Scientist: The target is a heavy metal-binding domain-containing protein from Providencia, or possibly one domain of it: MGLFSKEKKSYSATLDDIYTSPTIANARIIKNLGVIKVSVSDMISSYKNEGEYLMEEAIKLAKAKGGNAIVNFKYESGILQKNGSAWIAGYIIAYGDAVFIEYND

The starting design is a 65-residue minibinder: MPKMSEAEVIERALEDAREILGVDNVEVDEIEVRPLSENVRRYRIFVKSKDEDAMVYFNFDAEVV

This is the structural model for those sequences.
Amino acid sequence: MGLFSKEKKSYSATLDDIYTSPTIANARIIKNLGVIKVSVSDMISSYKNEGEYLMEEAIKLAKAKGGNAIVNFKYESGILQKNGSAWIAGYIIAYGDAVFIEYND
Amino acid sequence: MPKMSEAEVIERALEDAREILGVDNVEVDEIEVRPLSENVRRYRIFVKSKDEDAMVYFNFDAEVV
């Protein structure tokens, strides 16, 4: 029998709790815990699966702050090259607001 | 592939972390150094901000100085 109607509020966030919008349908933001930023930087290489990795790391930071979701989540990328250097480093950064939410009934 | 000592790799990672994260105060949280050959090392460096909830993970290969 499906006795789970609704779990108590999660003490851990998952990848499904990352939102690109400032609000979450069917949920209320109880606390905004501040901005989190996670990045990976590499010599020019494949970014295959870096998006998923960064989401996982963002969730870890949100959990460490007492959050269970992230809103306003965004990715950006760039390159760092110093003058007179052949060394080029690429990066991708993800950032958003760690929040604590409660779902509506 | 750049030729850099471990100290130079760490300094560059700290420099890049400040720029990527837009923060002033950073520190190495963890570093792993693995030889790939006699002349090449792979560095994995976790840098975090002291003031904000921000981190960057670096993967470098560098030639031994």

Where do they meet?

Colleague: The binder's third strand pairs with the target strand running from Lys37 to Ser41. Its first helix lies against the target's Leu80, Lys82 and Tyr91, and the loop before the third strand reaches the target's Ile36 and Lys65. Nothing here is measured: structures and outcomes alike come from computational prediction.

Scientist: What happens in the first round, with Phe46Leu + Asn59Lys?

Colleague: The modelled interface improves, making this the working design. In the binder's second strand, Phe46 only grazes the target's Tyr53, and leucine makes no lasting contact. In the third, Lys59 keeps the backbone hydrogen bond to the target's Ser41 but loses asparagine's contact with Asp42. These contacts don't explain the gain.

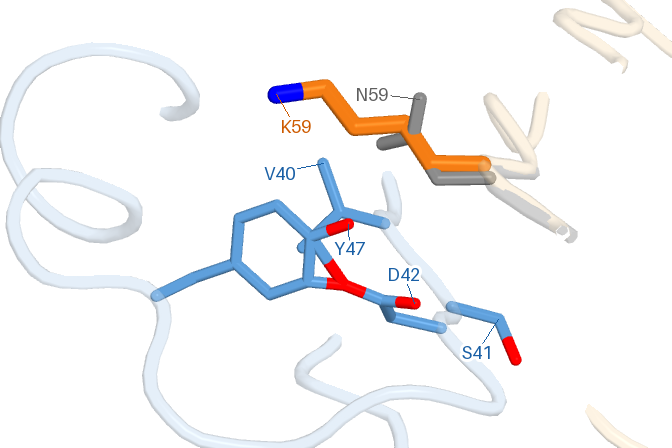
Asn59Lys near the target's Val40, Ser41, Asp42 and Tyr47, with the old side chain gray, the new one orange and target residues blue. In every panel, a dashed line is a polar contact in that particular model; only those that persist from model to model count as bonds in the text.

Scientist: And Ile20Arg + Phe60Trp?

Colleague: That pair is predicted to be very harmful, leaving no reliable binding pose. Ile20, in the binder's helix, normally rests against the target's Leu80 and Tyr91, and Phe60 against its Met43. Burying arginine's charge in a hydrophobic patch could be costly, though the bulkier tryptophan may also contribute.

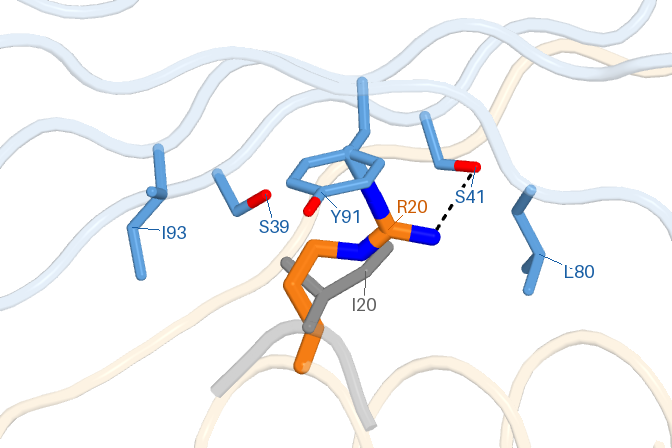
Ile20Arg among the target's Ser39, Ser41, Leu80, Tyr91 and Ile93.

Scientist: What about Ala54Glu + Tyr57Gln, both in the third strand?

Colleague: It scores far below the working design. Glu54 forms a salt bridge with the target's Lys37, but the binder's Glu52 loses its own. Gln57 keeps the strand pairing and adds a hydrogen bond to the target's Tyr53. These polar contacts may not repay the cost of shedding water and losing hydrophobic surface.

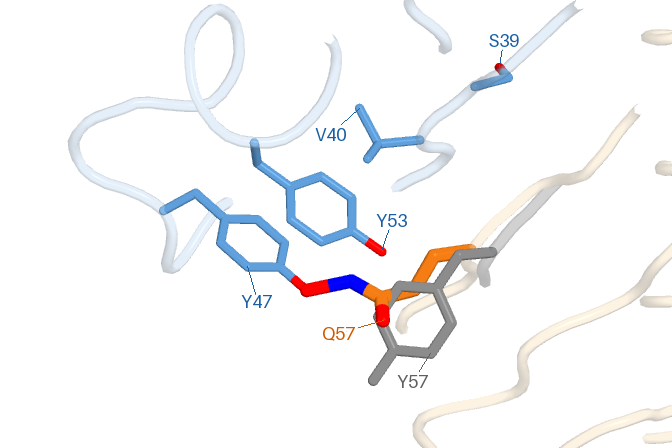
Tyr57Gln beside the target's Ser39, Val40, Tyr47 and Tyr53.

Scientist: How does Val56Ala + Lys59Ile fare?

Colleague: It is a poorer predicted binder. Val56 touches the target's Ser39 and Val40, whereas alanine hardly reaches Ser39. Ile59 gains contact with the target's Asp42 and a backbone hydrogen bond to Met43. Lost packing at 56 or the missing lysine could outweigh those gains.

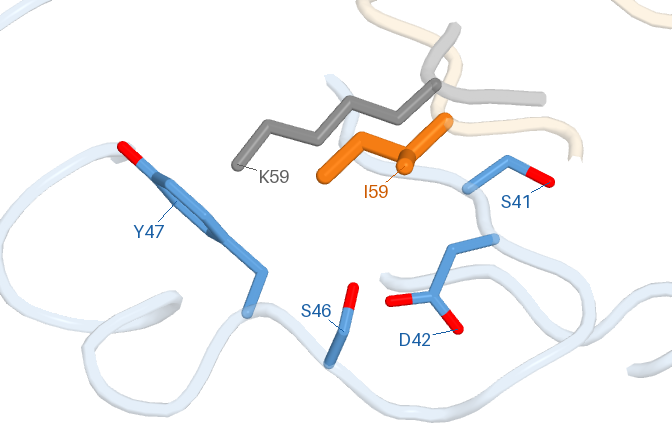
Lys59Ile near the target's Ser41, Asp42, Ser46 and Tyr47.

Scientist: Next is Asp53Ala + Tyr57Leu.

Colleague: The calculation favors it, and both changes are carried forward. In the binder's loop, Ala53 gives up a salt bridge to the target's Lys65 but adds Leu61 to its contacts with Ile36 and Lys65. Leu57 preserves tyrosine's backbone bonds and packing against the target's Tyr53. The loop's surroundings may suit a nonpolar group, although either change could be responsible.

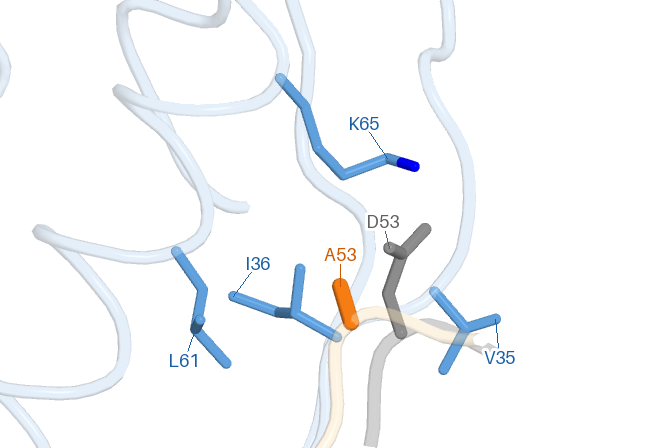
Asp53Ala beside the target's Val35, Ile36, Leu61 and Lys65.

Scientist: What comes of Leu21Ile + Glu52Arg?

Colleague: The modelled interface deteriorates. The binder's Ile21 retains a backbone hydrogen bond to the target's Lys37 and now leans on it too. Arg52, however, loses glutamate's salt bridge to that lysine and finds no stable partner. Reversing the charge beside Lys37 is the likelier cause.

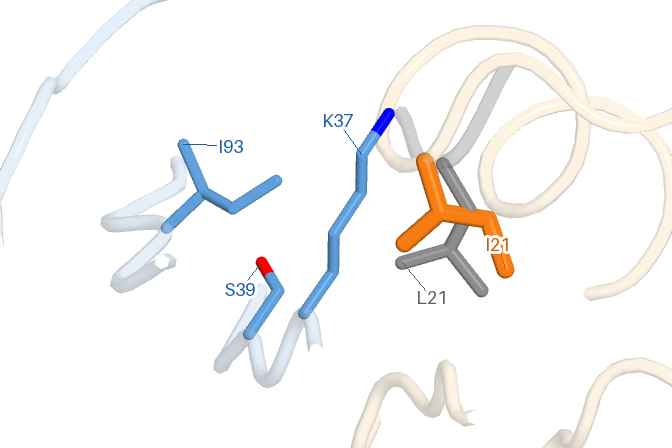
Leu21Ile near the target's Lys37, Ser39 and Ile93.

Scientist: And Pro2Phe + Val56Thr?

Colleague: It scores level with the working design, which stays. Near the binder's N-terminus, Phe2 touches the target's Trp87, as proline does, and adds Ala86. Threonine, similar to valine in shape, keeps the contact with the target's Ser39. The larger ring brings no evident benefit.

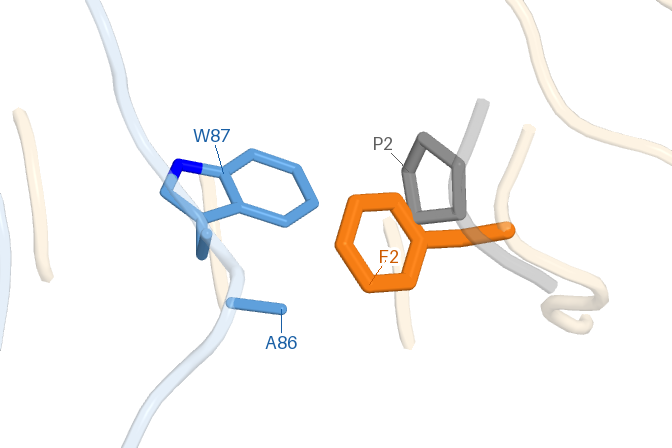
Pro2Phe beside the target's Ala86 and Trp87.

Scientist: Then Glu19Ile + Val56Leu?

Colleague: This is a better predicted binder and becomes the working design. In the helix, Ile19 still lies against the target's Leu80, though glutamate's salt bridge to Lys82 is gone. Leu56 reaches both Ser39 and Val40 of the target, where valine by now touches only Ser39. Better hydrophobic packing at either position could account for it.

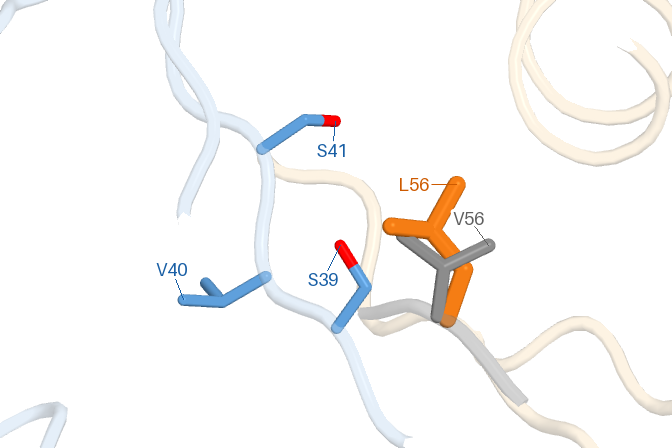
Val56Leu against the target's Ser39, Val40 and Ser41.

Scientist: What does Leu56Arg + Phe60Leu do?

Colleague: The calculation strongly disfavors it. Arg56 hydrogen-bonds to the target's Ser41 but loses Val40, and the binder's Glu52 loses its bridge to Lys37. Leu60 keeps the target's Met43 and adds Trp87. I suspect the long, charged arginine fits poorly where the strands pair.

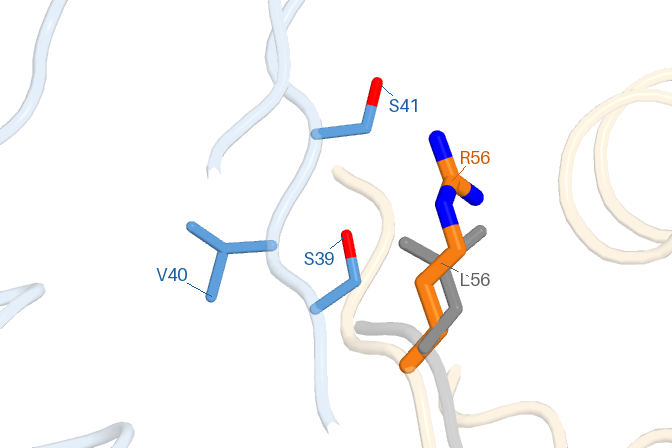
Leu56Arg beside the target's Ser39, Val40 and Ser41.

Scientist: How about Arg42Gln + Asp61Gln?

Colleague: The pair is predicted to be harmless, with no gain, so it is left out. The binder's Gln42, in the second strand, touches the target's Phe4, where arginine has no regular partner. Gln61 settles against the target's Ile44, which aspartate only brushes. These contacts, and other new ones with the target's N-terminus, seem to count for little.

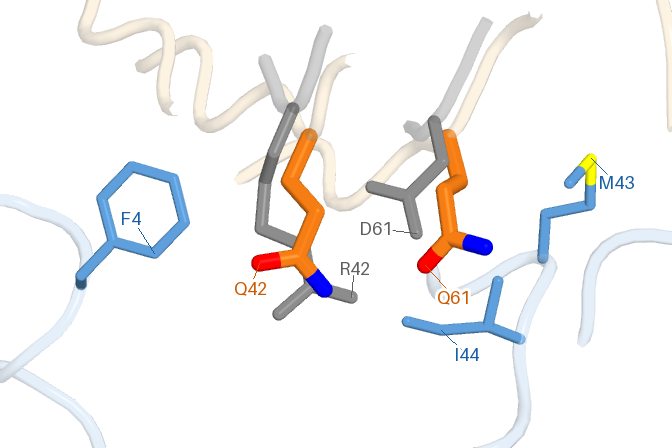
Asp61Gln and Arg42Gln with the target's Phe4, Met43 and Ile44.

Scientist: And Pro2Asp + Arg12Val?

Colleague: The prediction is about unchanged, so the working design stands. Asp2 hydrogen-bonds to the target's Trp87 but loses proline's contact with Met43. In the helix, Val12 removes a positive charge from beside the target's Lys82, yet scarcely touches that residue. Small gains and losses may cancel.

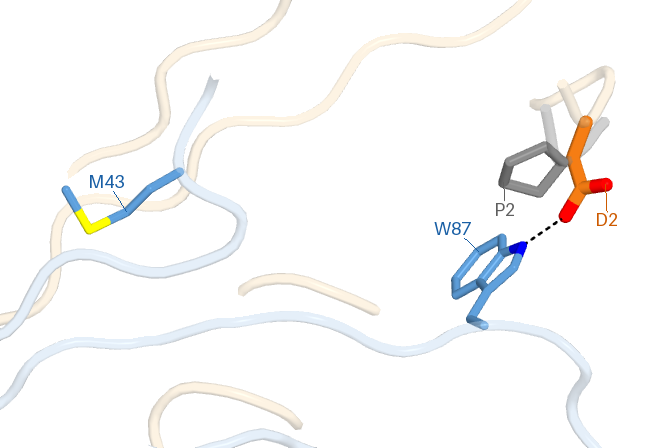
Pro2Asp near the target's Met43 and Trp87.

Scientist: What follows from Leu21Lys + Ala53Ile?

Colleague: It is a far poorer predicted binder, with no dependable pose. Both original residues hydrogen-bond to the target's Lys37 through their backbones. Lys21 could repel that lysine, and isoleucine, branched close to the backbone, could crowd the target's Ile36 and Lys65. Without a pose, both ideas are guesses.

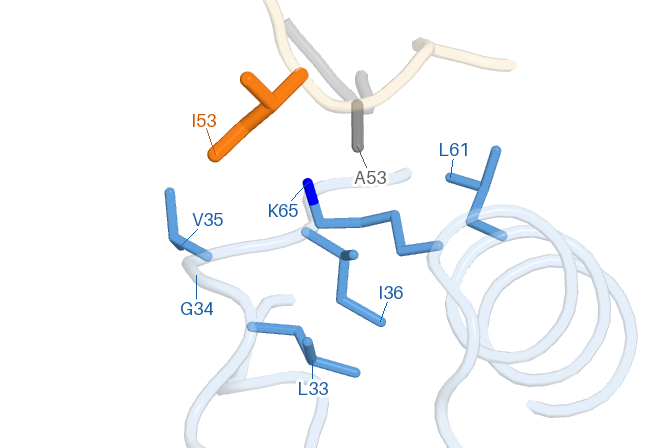
Ala53Ile with the target's Leu33, Gly34, Val35, Ile36, Leu61 and Lys65.

Scientist: Now Leu56Lys + Asp61Leu?

Colleague: The modelled interface deteriorates sharply, and the binder docks differently. Lys56 loses the target's Ser39 and Val40 without finding a replacement. The binder's Leu61 leaves Met43 and Ile44 of the target and forms backbone bonds with its Ser77 and Ile79. Alongside the arginine result, this suggests that position 56 tolerates positive charge badly.

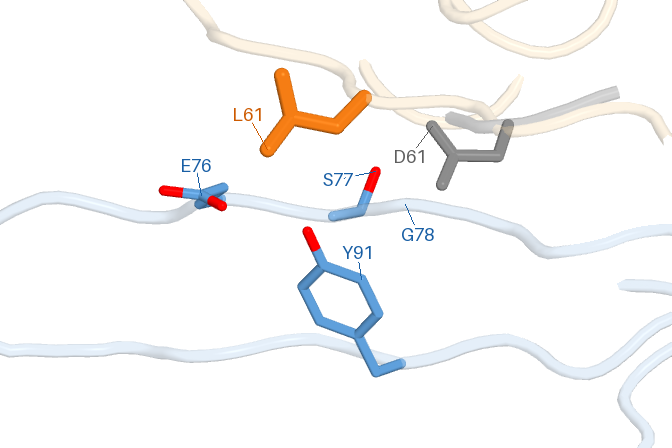
Asp61Leu near the target's Glu76, Ser77, Gly78 and Tyr91, with the earlier binder overlaid on the new pose.

Scientist: What about Ala53Glu + Leu56Thr?

Colleague: It scores below the working design. Glu53 keeps alanine's contacts with the target's Ile36, Lys37 and Lys65 but forms no salt bridge, so its charge may go uncompensated. The shorter Thr56 holds the target's Ser39 and loses Val40. Either could contribute.

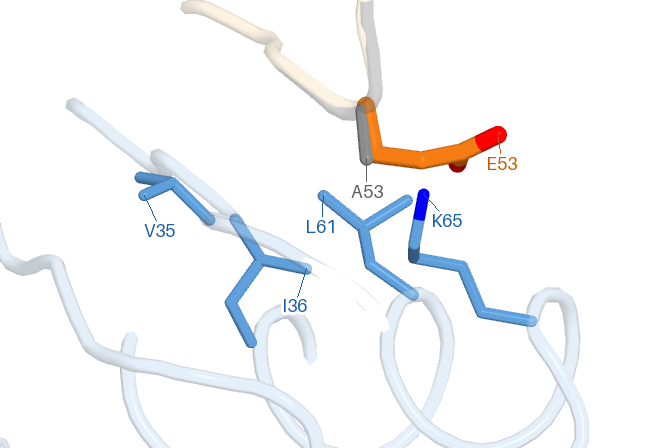
Ala53Glu beside the target's Val35, Ile36, Leu61 and Lys65.

Scientist: And Ala53Met + Phe60Leu?

Colleague: The calculation finds it neutral, and it isn't kept. The binder's Met53 extends alanine's contacts to the target's Leu33, Gly34, Val35, Leu61 and Ala98, so a flexible nonpolar chain apparently fits. Leu60 touches the target's Met43 as phenylalanine does. Its apparent tolerance here points to Arg56 as the problem in the earlier round with Phe60Leu.

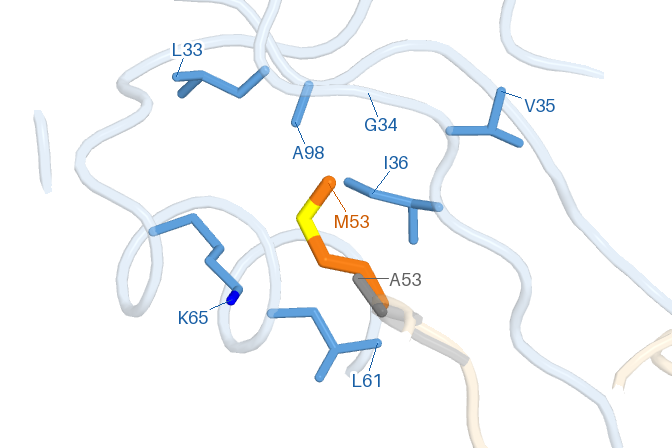
Ala53Met among the target's Leu33, Gly34, Val35, Ile36, Leu61, Lys65 and Ala98.

Scientist: How does Arg12Ser + Leu56Asn compare?

Colleague: It scores about the same, leaving the working design in place. Ser12 replaces a like-charge encounter with the target's Lys82 by a hydrogen bond. Asn56 loses the target's Val40 but hydrogen-bonds to Ser39 and Ser41. A compact, neutral polar residue may therefore stand in for leucine, unless Ser12 is masking a loss.

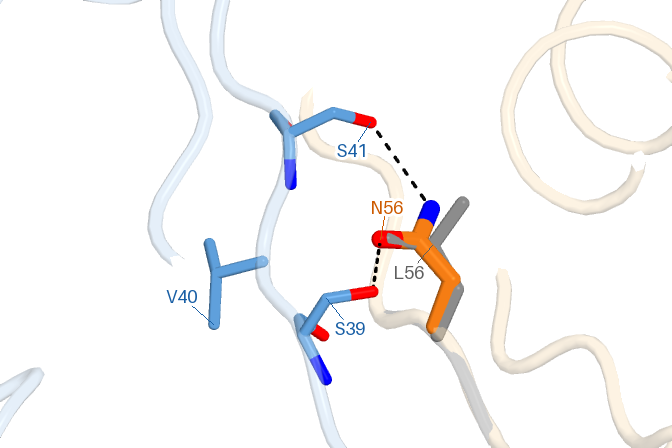
Leu56Asn beside the target's Ser39, Val40 and Ser41.

Scientist: And Ala53Gly + Phe58Leu?

Colleague: That is predicted to be harmful. Gly53 keeps the backbone bond to the target's Lys37 but loses the packing against Ile36 and Lys65. Leu58 rests on the target's Ser41, which phenylalanine only skims. The missing methyl group and a looser loop are plausible causes, though Leu58 may share the blame.

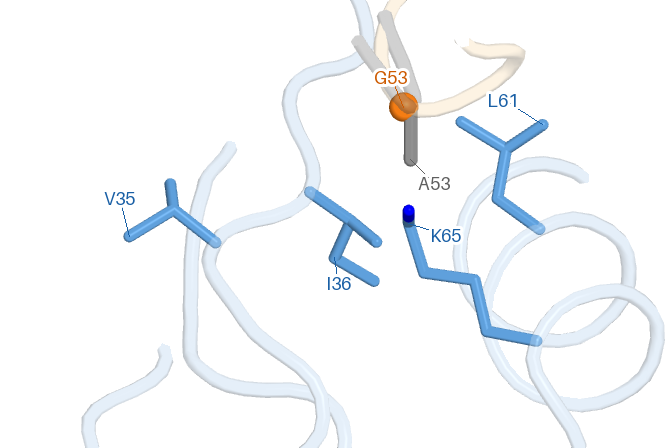
Ala53Gly near the target's Val35, Ile36, Leu61 and Lys65.

Scientist: Which design comes out best overall?

Colleague: The one carrying Glu19Ile + Phe46Leu + Asp53Ala + Val56Leu + Tyr57Leu + Asn59Lys. It is a far better predicted binder than the start, with a confidently modelled interface. Its sequence is: MPKMSEAEVIERALEDARIILGVDNVEVDEIEVRPLSENVRRYRILVKSKDEAAMLLFKFDAEVV

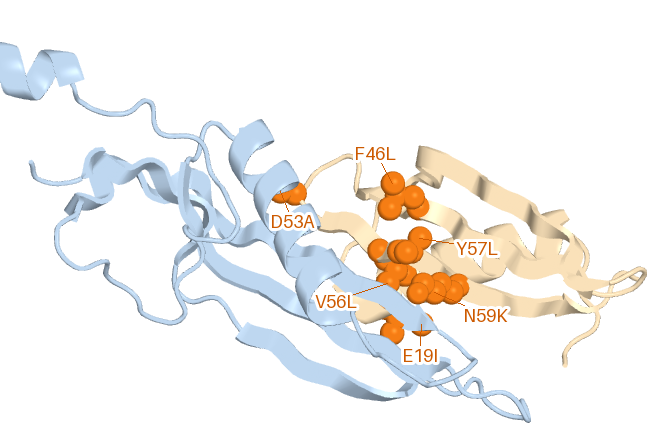
The whole final complex, with the target pale blue, the binder pale orange and side chains that differ from the start as orange spheres.

Scientist: So what does this target want from a binder?

Colleague: The predictions favor a strand whose backbone pairs with the target's Lys37, Ser39 and Ser41, through binder positions 53, 55, 57 and 59. Around it they favor nonpolar side chains: alanine at 53 against the target's Ile36 and Lys65, leucine at 56 against Val40, leucine at 57 against Tyr53, and isoleucines at 19 and 20 against Leu80. Methionine at 53 and asparagine at 56 appear acceptable. In the final model, the binder's Glu15, Glu52 and Lys59 form salt bridges with the target's Lys82, Lys37 and Glu50, respectively.

The calculation disfavors designs with positive charge at binder positions 20, 21, 52 or 56, with glycine, isoleucine or an acid at 53, or with glutamate at 54 alongside glutamine at 57. Since every change comes paired, these preferences are inferences. Extra contacts at the edges, around binder positions 2 and 42, bring no predicted gain.